User: The target is a bacterial type II toxin-antitoxin system death-on-curing family toxin.

Target sequence: MTSWRWLSEKFILAVHDEHIAVHGGSEGIRDPGLLSSALARPQNLLAYSSPNIFDLAAAYAFGIIRNHPFVDGNKRTSFLAAYVFLDVNEWELIAPETEE

Starting minibinder: ESAIDIAYEALLAMFEFDVDLIFEFDDDDDDDESDDELFELLAEMFKRILQKLLERVEKAGDEEGERKVREYMEEFDELVESFARRFRARQ

Backbone model:
């Protein structure tokens, strides 16, 4: 079983809050259920297919953009989520240097 | 064939998918940022991923892998410029 490091809802909210603080825009979550559903997409994809790390990262981006859970900043938050997922997990996939 | 080739092909597919998301959801109900700014963010993110891959290959001492990654970075830069021209041509 692959042990991926998943992004938490709390982390995604922090990324979104930082985006709004830096770039402006309307605060808020349009629908908390849509956010929860968007963040579940990569794990659902893993359950029903054989995704690589890039498929999982893209599922984060697609879920957030398509579900549009925030009032503003959905596109930037979606791409940053995909990037951070790759960054957190890239060390284990591309460069199998073991930290003992 | 190699793990680097497979990784780059998957990275490229993800990049193209993300660019398509910008086009598909190109409306005013989301961000104040222009599509050019979002595209530049996306391109920078993927360039950083390739830079990390290069660092890992260099650390491993894989000279052929290093050459391959540098070639892919150049190909990616050209791809980014091609998409950037298409974005401007649409406007």
């Amino acid at each position: 079983m692959t042990s991926w490091r998943w992004l938490s809802e709390k982390f995604i909210l922090a990324v979104h809050d930082e985006h709004i603080a830096v770039h402006g825009g309307s605060e808020g979550i349009r629908d908390p259920g849509l956010l929860s559903s968007a963040l579940a997409r990569p794990q659902n994809l893993l359950a029903y297919s054989s995704p690589n790390i890039f498929d999982l990262a893209a599922a984060y981006a697609f879920g957030i953009i398509r579900n549009h859970p925030f009032v503003d900043g959905n596109k930037r938050t979606s791409f940053l989520a995909a990037y951070v997922f790759l960054d957190v997990n890239e060390w284990e996939l591309i460069a199998p240097e073991t930290e003992e | 064939e190699s793990a680097i080739d497979i990784a780059y092909e998957a990275l490229l597919a993800m990049f193209e998918f993300d660019v398509d998301l910008i086009f598909e959801f190109d409306d005013d109900d989301d961000d104040d940022e222009s599509d050019d700014e979002l595209f530049e963010l996306l391109a920078e993110m993927f360039k950083r991923i390739l830079q990390k891959l290069l660092e890992r290959v260099e650390k491993a001492g894989d000279e052929e892998g290093e050459r391959k990654v540098r070639e892919y970075m150049e190909e990616f830069d050209e791809l980014v410029e091609s998409f950037a021209r298409r974005f401007r041509a649409r406007q």

Expert: All structures and binding changes here come from computational prediction, not from laboratory measurement.

User: What does F25L+E33K+M45R+I49T do to the binder?

Expert: Loop residue F25 touches target I65, R66 and K75, and E33 pairs with target R76. On helix 2, M45 and I49 cover target F79, Y83 and L86. The step is predicted to destabilize the complex severely. No reliable bound arrangement emerges, plausibly because lysine faces a positive charge while arginine and threonine land on a hydrophobic surface.

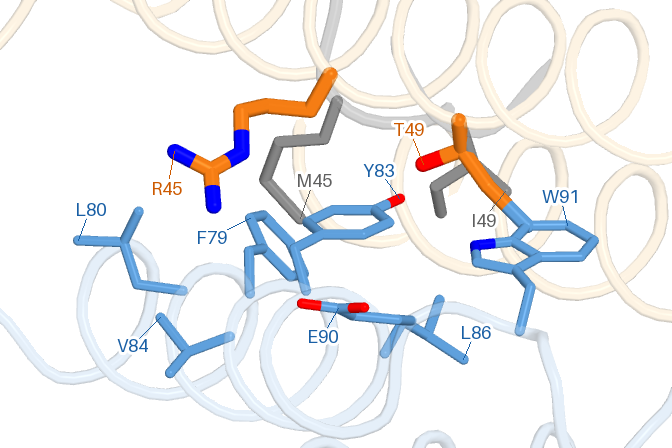
M45R and I49T near target F79, Y83 and L86, with old side chains gray, new ones orange and target residues blue. Throughout, dashed lines are the polar contacts of just the one model drawn; the text goes by what most predictions agree on, which may be fewer bonds.

User: What about A10H+K52H?

Expert: A10, on helix 1, rests against target F54, and K52 forms a salt bridge with target D87. Predicted binding is essentially unchanged, so the starting design remains the incumbent. H10 adds a hydrogen bond to target N52, while H52 trades the bridge for contact with target E90. Gain and loss may cancel.

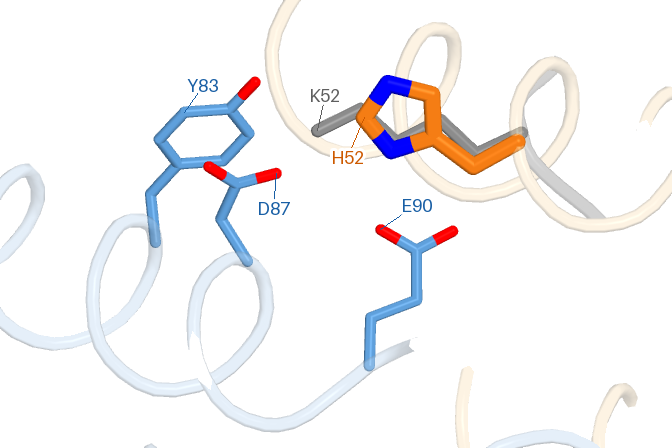
K52H beside target Y83, D87 and E90.

User: And E1P+M45L?

Expert: E1 has no lasting target contact, and M45 lies against target F79 and Y83. This design is predicted to bind better and becomes the incumbent. P1 stays off the interface, while L45 keeps both aromatic partners and adds target L80. Leucine probably fits this patch more snugly, though its effect isn't separated from proline's.

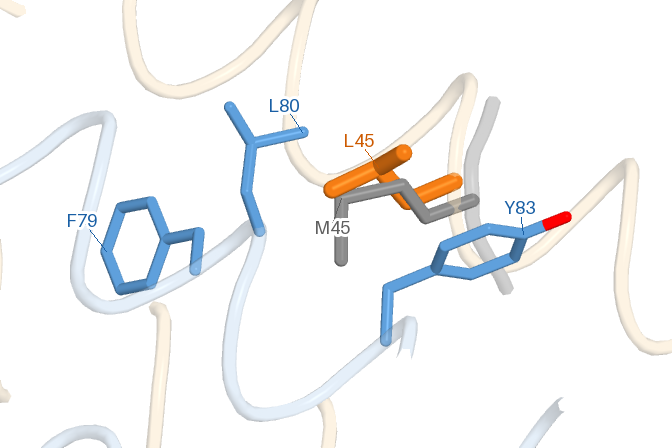
M45L with target F79, L80 and Y83.

User: What happens with D18M+L41F?

Expert: D18, on helix 1, holds a charge against target F79, and L41, on helix 2, touches target R76. Predicted binding is greatly improved, and both mutations carry forward. M18 contacts target F79 and A82, and F41 spans target R76, F79 and L80. Removing a carboxylate from a nonpolar surface and spreading a ring across it could both help.

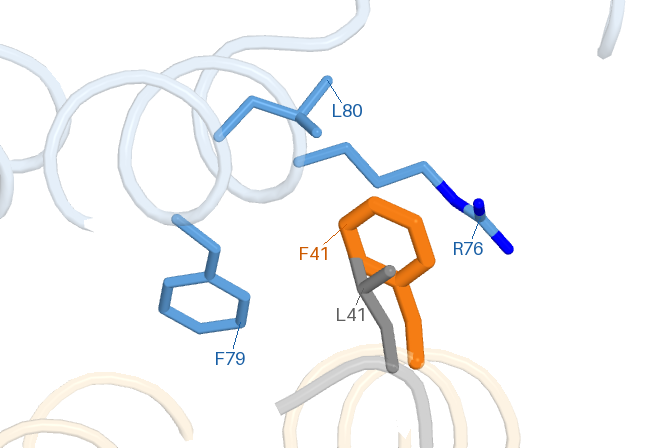
L41F with target R76, F79 and L80.

User: How does M14A+E33Y+F41D+L53Q fare?

Expert: M14 reaches target F54, A57 and L86, E33 pairs with target R76, F41 covers the target's F79 patch, and L53 touches target W91. The set is predicted to diminish binding sharply. The binder shifts: A14 retains only F54, Y33 cannot keep the salt bridge, D41 disengages, and Q53 moves to target L93. Losing so much hydrophobic cover is the likely cause.

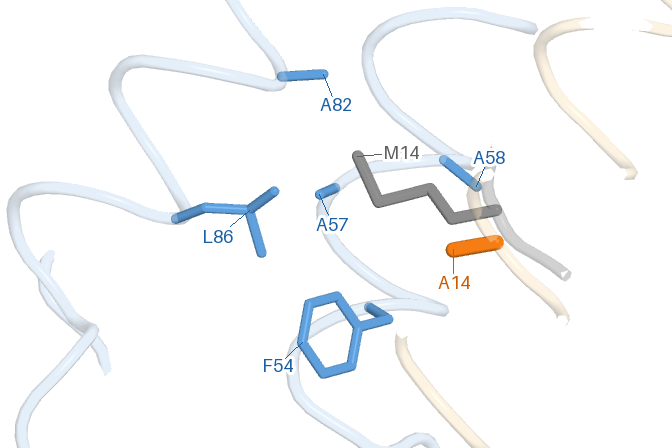
M14A near target F54, A57 and L86.

User: What about S2I+L42I?

Expert: S2 makes no consistent contact, and L42 leans on target F79. The pair is predicted to bind much worse. I2 remains free and I42 still touches F79, although binder A3 loses target P96. These contacts don't explain so large a drop.

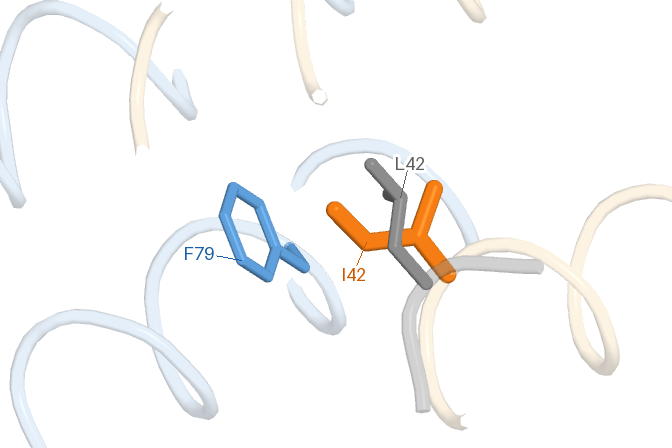
L42I next to target F79.

User: And A7Q+M18L+L45T+L53M?

Expert: A7 grazes target F54 and A95, M18 and L45 flank target F79, and L53 meets target W91. Predicted binding is strongly reduced. Q7 hydrogen-bonds to the target's L93 backbone and M53 reaches target I94, but L18 loses target A82 and T45 keeps only target Y83. The new peripheral contacts apparently cannot offset thinner central packing.

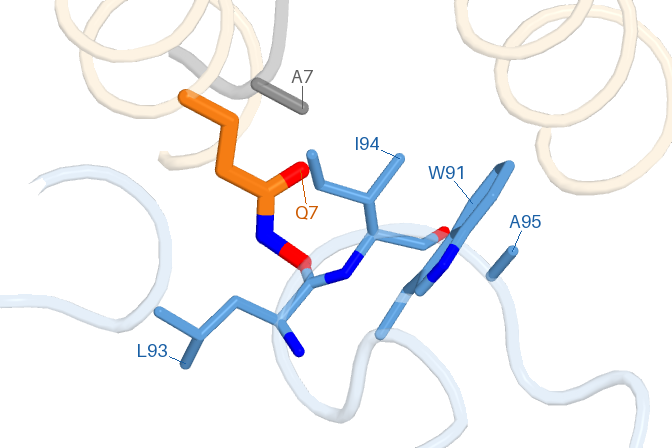
A7Q near target W91, L93, I94 and A95.

User: What does D31K+F41E do?

Expert: Loop residue D31 sits near the target's acidic D72, but bonds to its G73 backbone and pairs with its K75. F41 contacts target R76, F79 and L80. This step is predicted to destabilize the complex. K31 lets go, and E41 forms a salt bridge with R76 while abandoning F79 and L80. That bridge seems insufficient to replace what both old residues provide.

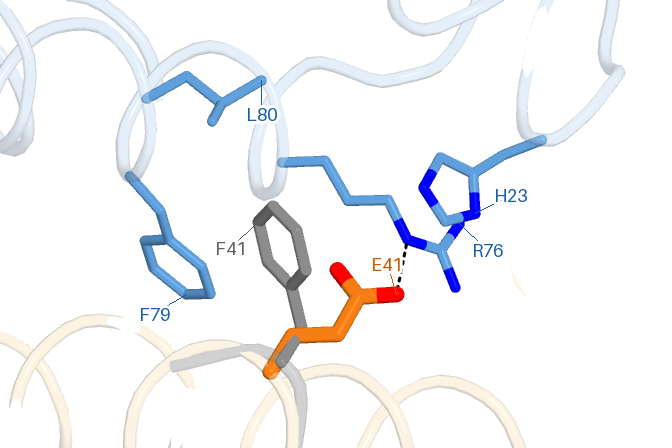
F41E among target H23, R76, F79 and L80.

User: What about L38K+L45V?

Expert: L38, on helix 2, lies along target K75, and L45 meets target F79, L80 and Y83. The design is predicted to bind far worse. K38 puts a positive charge beside K75, and V45 reaches only Y83. Repulsion and a shorter side chain may both contribute.

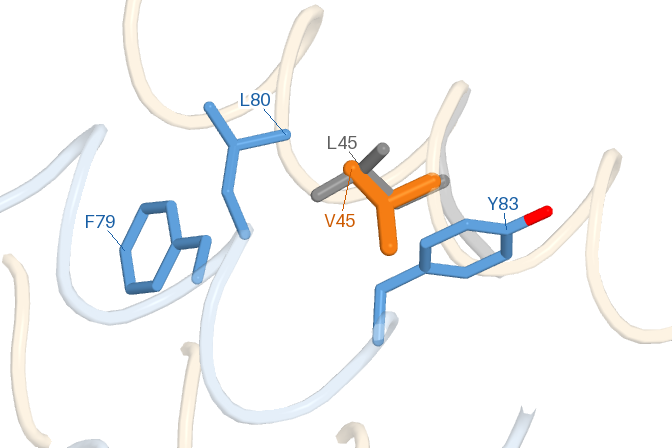
L45V with target F79, L80 and Y83.

User: How about P1L+M18Q+L21Q+L45V?

Expert: P1 is off the interface, M18 and L45 adjoin target F79, and L21, on helix 1, nestles against target A61, F62 and I65. Predicted binding is heavily reduced. L1 stays free, Q18 loses target A82, Q21 merely brushes target I65 and K75, and V45 again holds only target Y83. Polar amides probably suit these nonpolar sites poorly.

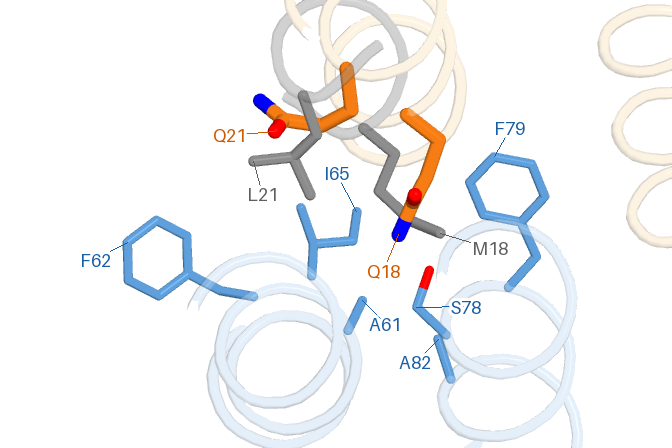
M18Q and L21Q near target A61, F62, I65, F79 and A82.

User: And L38Y+F41I+I49A+L53V?

Expert: L38 touches target K75, F41 the target's F79 patch, I49 target Y83, L86 and W91, and L53 also W91. The combination is predicted to destabilize the complex substantially. The binder repositions, with Y38 taking over F41's patch and hydrogen-bonding to target H19. I41 slides to Y83, A49 keeps only W91, and V53 meets target L93 and I94. Moving bulk along helix 2 seems to disturb helix 1 too, since binder L21 loses target A61 and F62.

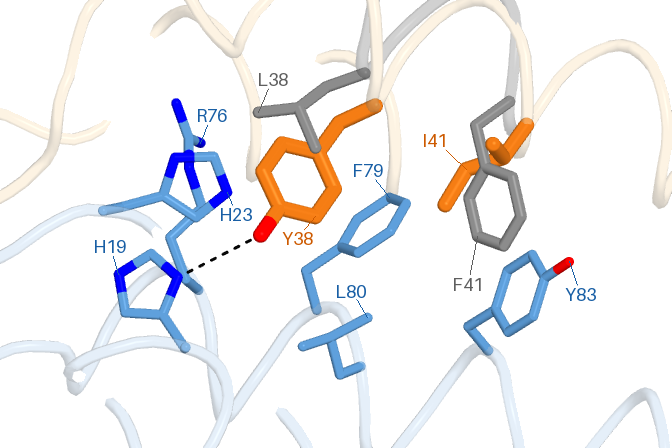
L38Y and F41I near target H19, R76, F79 and Y83, with the old binder overlaid on the new pose.

User: What comes of L21K+L38H?

Expert: L21 contacts target A61, F62 and I65, and L38 contacts target K75. These mutations are predicted to diminish binding greatly. H38 stays against K75, but K21 finds no stable partner. Leaving that hydrophobic site empty is the likelier problem.

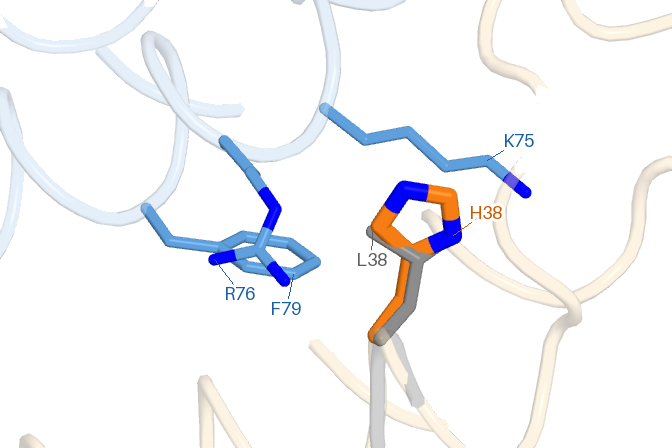
L38H near target K75, R76 and F79.

User: What about A3Y+D28Y+I49M+R56I?

Expert: A3 touches target P96, D28 skims target K75, I49 meets target Y83, L86 and W91, and R56 lies along target E92 and L93. Predicted binding is reduced. Y3 disengages and M49 loses W91, while Y28 finds target H68 and I56 finds target W91 and I94. These mixed changes single out no cause.

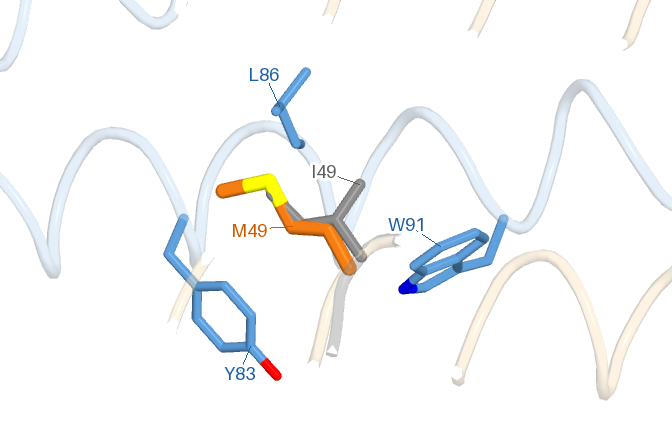
I49M with target Y83, L86 and W91.

User: And A3N+M18V?

Expert: A3 rests on target P96, and M18 on target F79 and A82. The pair is predicted to bind much worse. N3 only grazes target A95, V18 exchanges A82 for target A61, and binder M14 and L21 each lose some packing. Short, beta-branched valine may seat helix 1 less well.

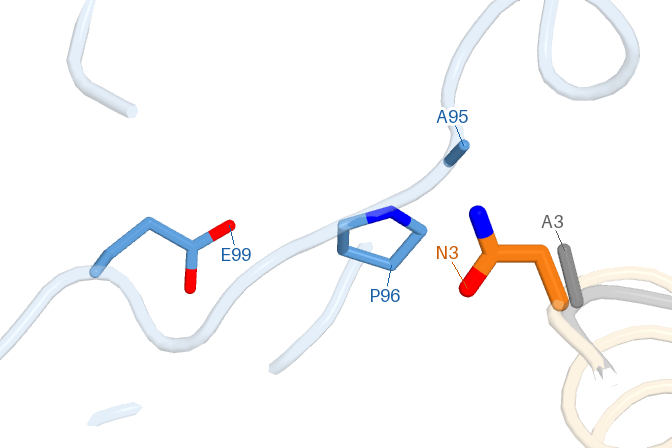
A3N near target A95, P96 and E99.

User: What does P1S+L38N+L45A+L53Y give?

Expert: P1 is free, L38 touches target K75, L45 target F79, L80 and Y83, and L53 target W91. The step is predicted to destabilize the complex greatly. S1 remains free, N38 hydrogen-bonds to target R76, and Y53 adds target E92, but A45 scarcely reaches Y83. The gap left by alanine probably outweighs those additions.

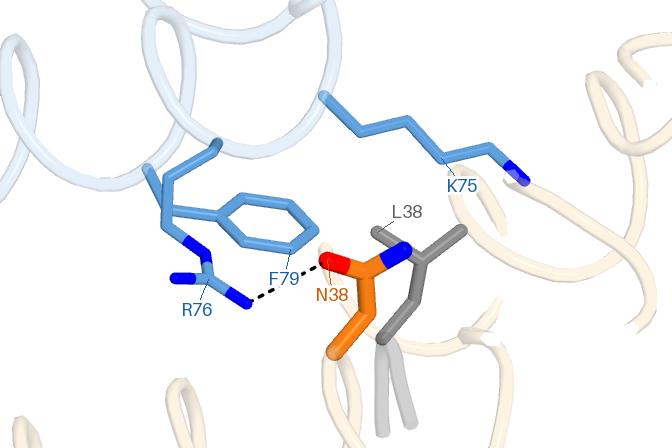
L38N near target K75, R76 and F79.

User: How does L21R+L45I compare?

Expert: L21 sits against target A61, F62 and I65, and L45 against target F79, L80 and Y83. Predicted binding is sharply reduced. R21 retains only I65, and I45 loses L80. A charge again seems ill suited to position 21, and leucine's shape may matter at 45.

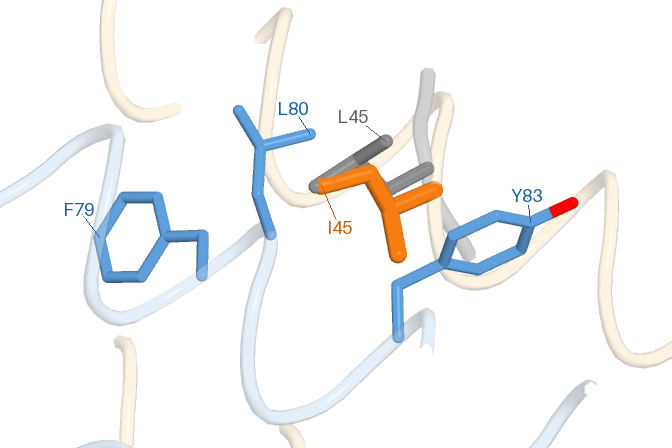
L45I with target F79, L80 and Y83.

User: What about D30L+F41Q?

Expert: Loop residue D30 touches target H68, and F41 covers target R76, F79 and L80. This design is predicted to bind far worse. The binder moves, taking L30 to R76 and Q41 to target Y83. Removing the ring may free helix 2 to slip.

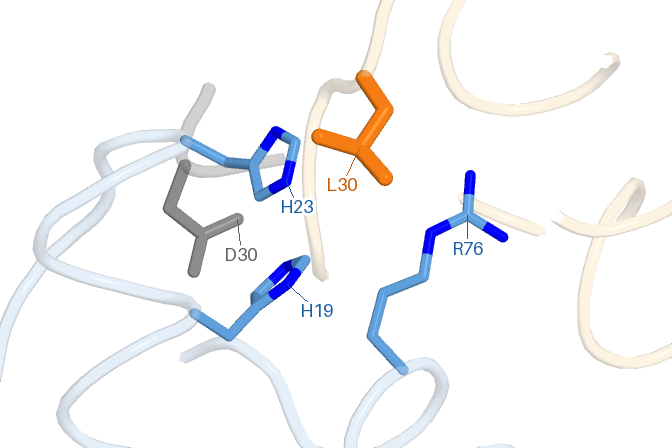
D30L near target H19, H23 and R76, with the old binder overlaid on the new pose.

User: And A10R+E33H+L38D+L53M?

Expert: A10 touches target F54, E33 pairs with target R76, L38 lies along target K75, and L53 meets target W91. The set is predicted to boost binding and becomes the incumbent. R10 adds target N52, H33 hydrogen-bonds to R76, D38 forms salt bridges with K75 and R76, and M53 reaches target F54, L93 and I94. Charge complementarity and broader packing around an intact core plausibly help, though no mutation is isolated.

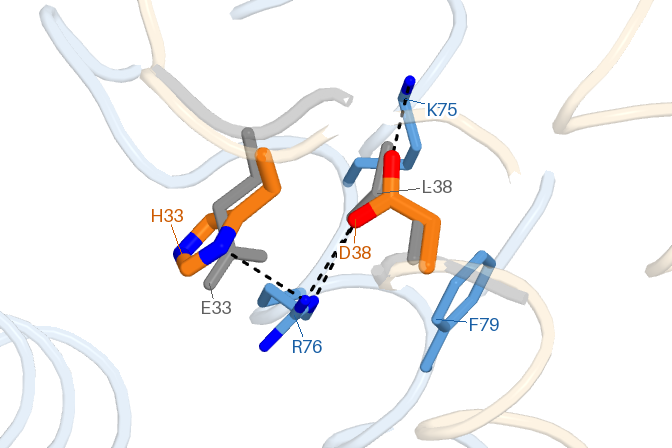
L38D and E33H near target K75, R76 and F79.

User: Which design is best overall?

Expert: The one carrying E1P+A10R+D18M+E33H+L38D+L41F+M45L+L53M. It has a confidently modelled interface and is predicted to bind far better than the start.

Final minibinder: PSAIDIAYERLLAMFEFMVDLIFEFDDDDDDDHSDDEDFEFLAELFKRILQKMLERVEKAGDEEGERKVREYMEEFDELVESFARRFRARQ

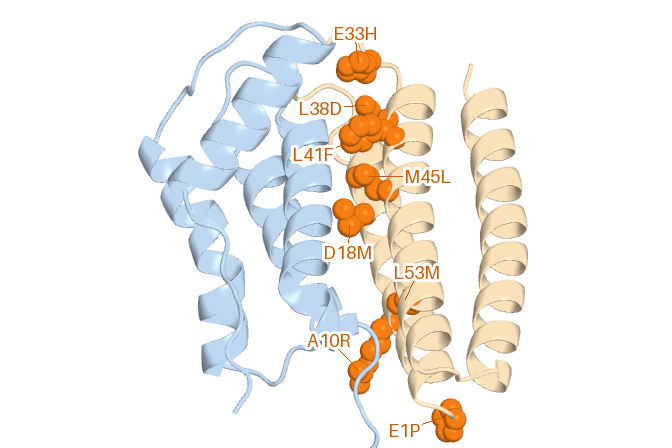
The final complex, with the target pale blue, the binder pale orange and side chains that differ from the start as orange spheres.

User: What does this target want from a binder?

Expert: The predictions favor two helices covering its hydrophobic face, although combined mutations make individual preferences inferences. On binder helix 1, they favor long nonpolar side chains: M14 against target F54, A57 and L86, M18 against target F79 and A82, and L21 against target A61, F62 and I65. On helix 2, they favor an aromatic ring at 41 and leucines at 42 and 45 around target F79, with hydrophobic I49 and M53 extending toward target L86 and I94.

Polar groups fit best at the rim, with an acid at binder 38 facing target K75 and R76, and a hydrogen-bonding partner for R76 at 33. The predictions argue against positive charge beside that basic pair, polar or charged residues at 18, 21, 41 and 45, and small or beta-branched replacements in the core.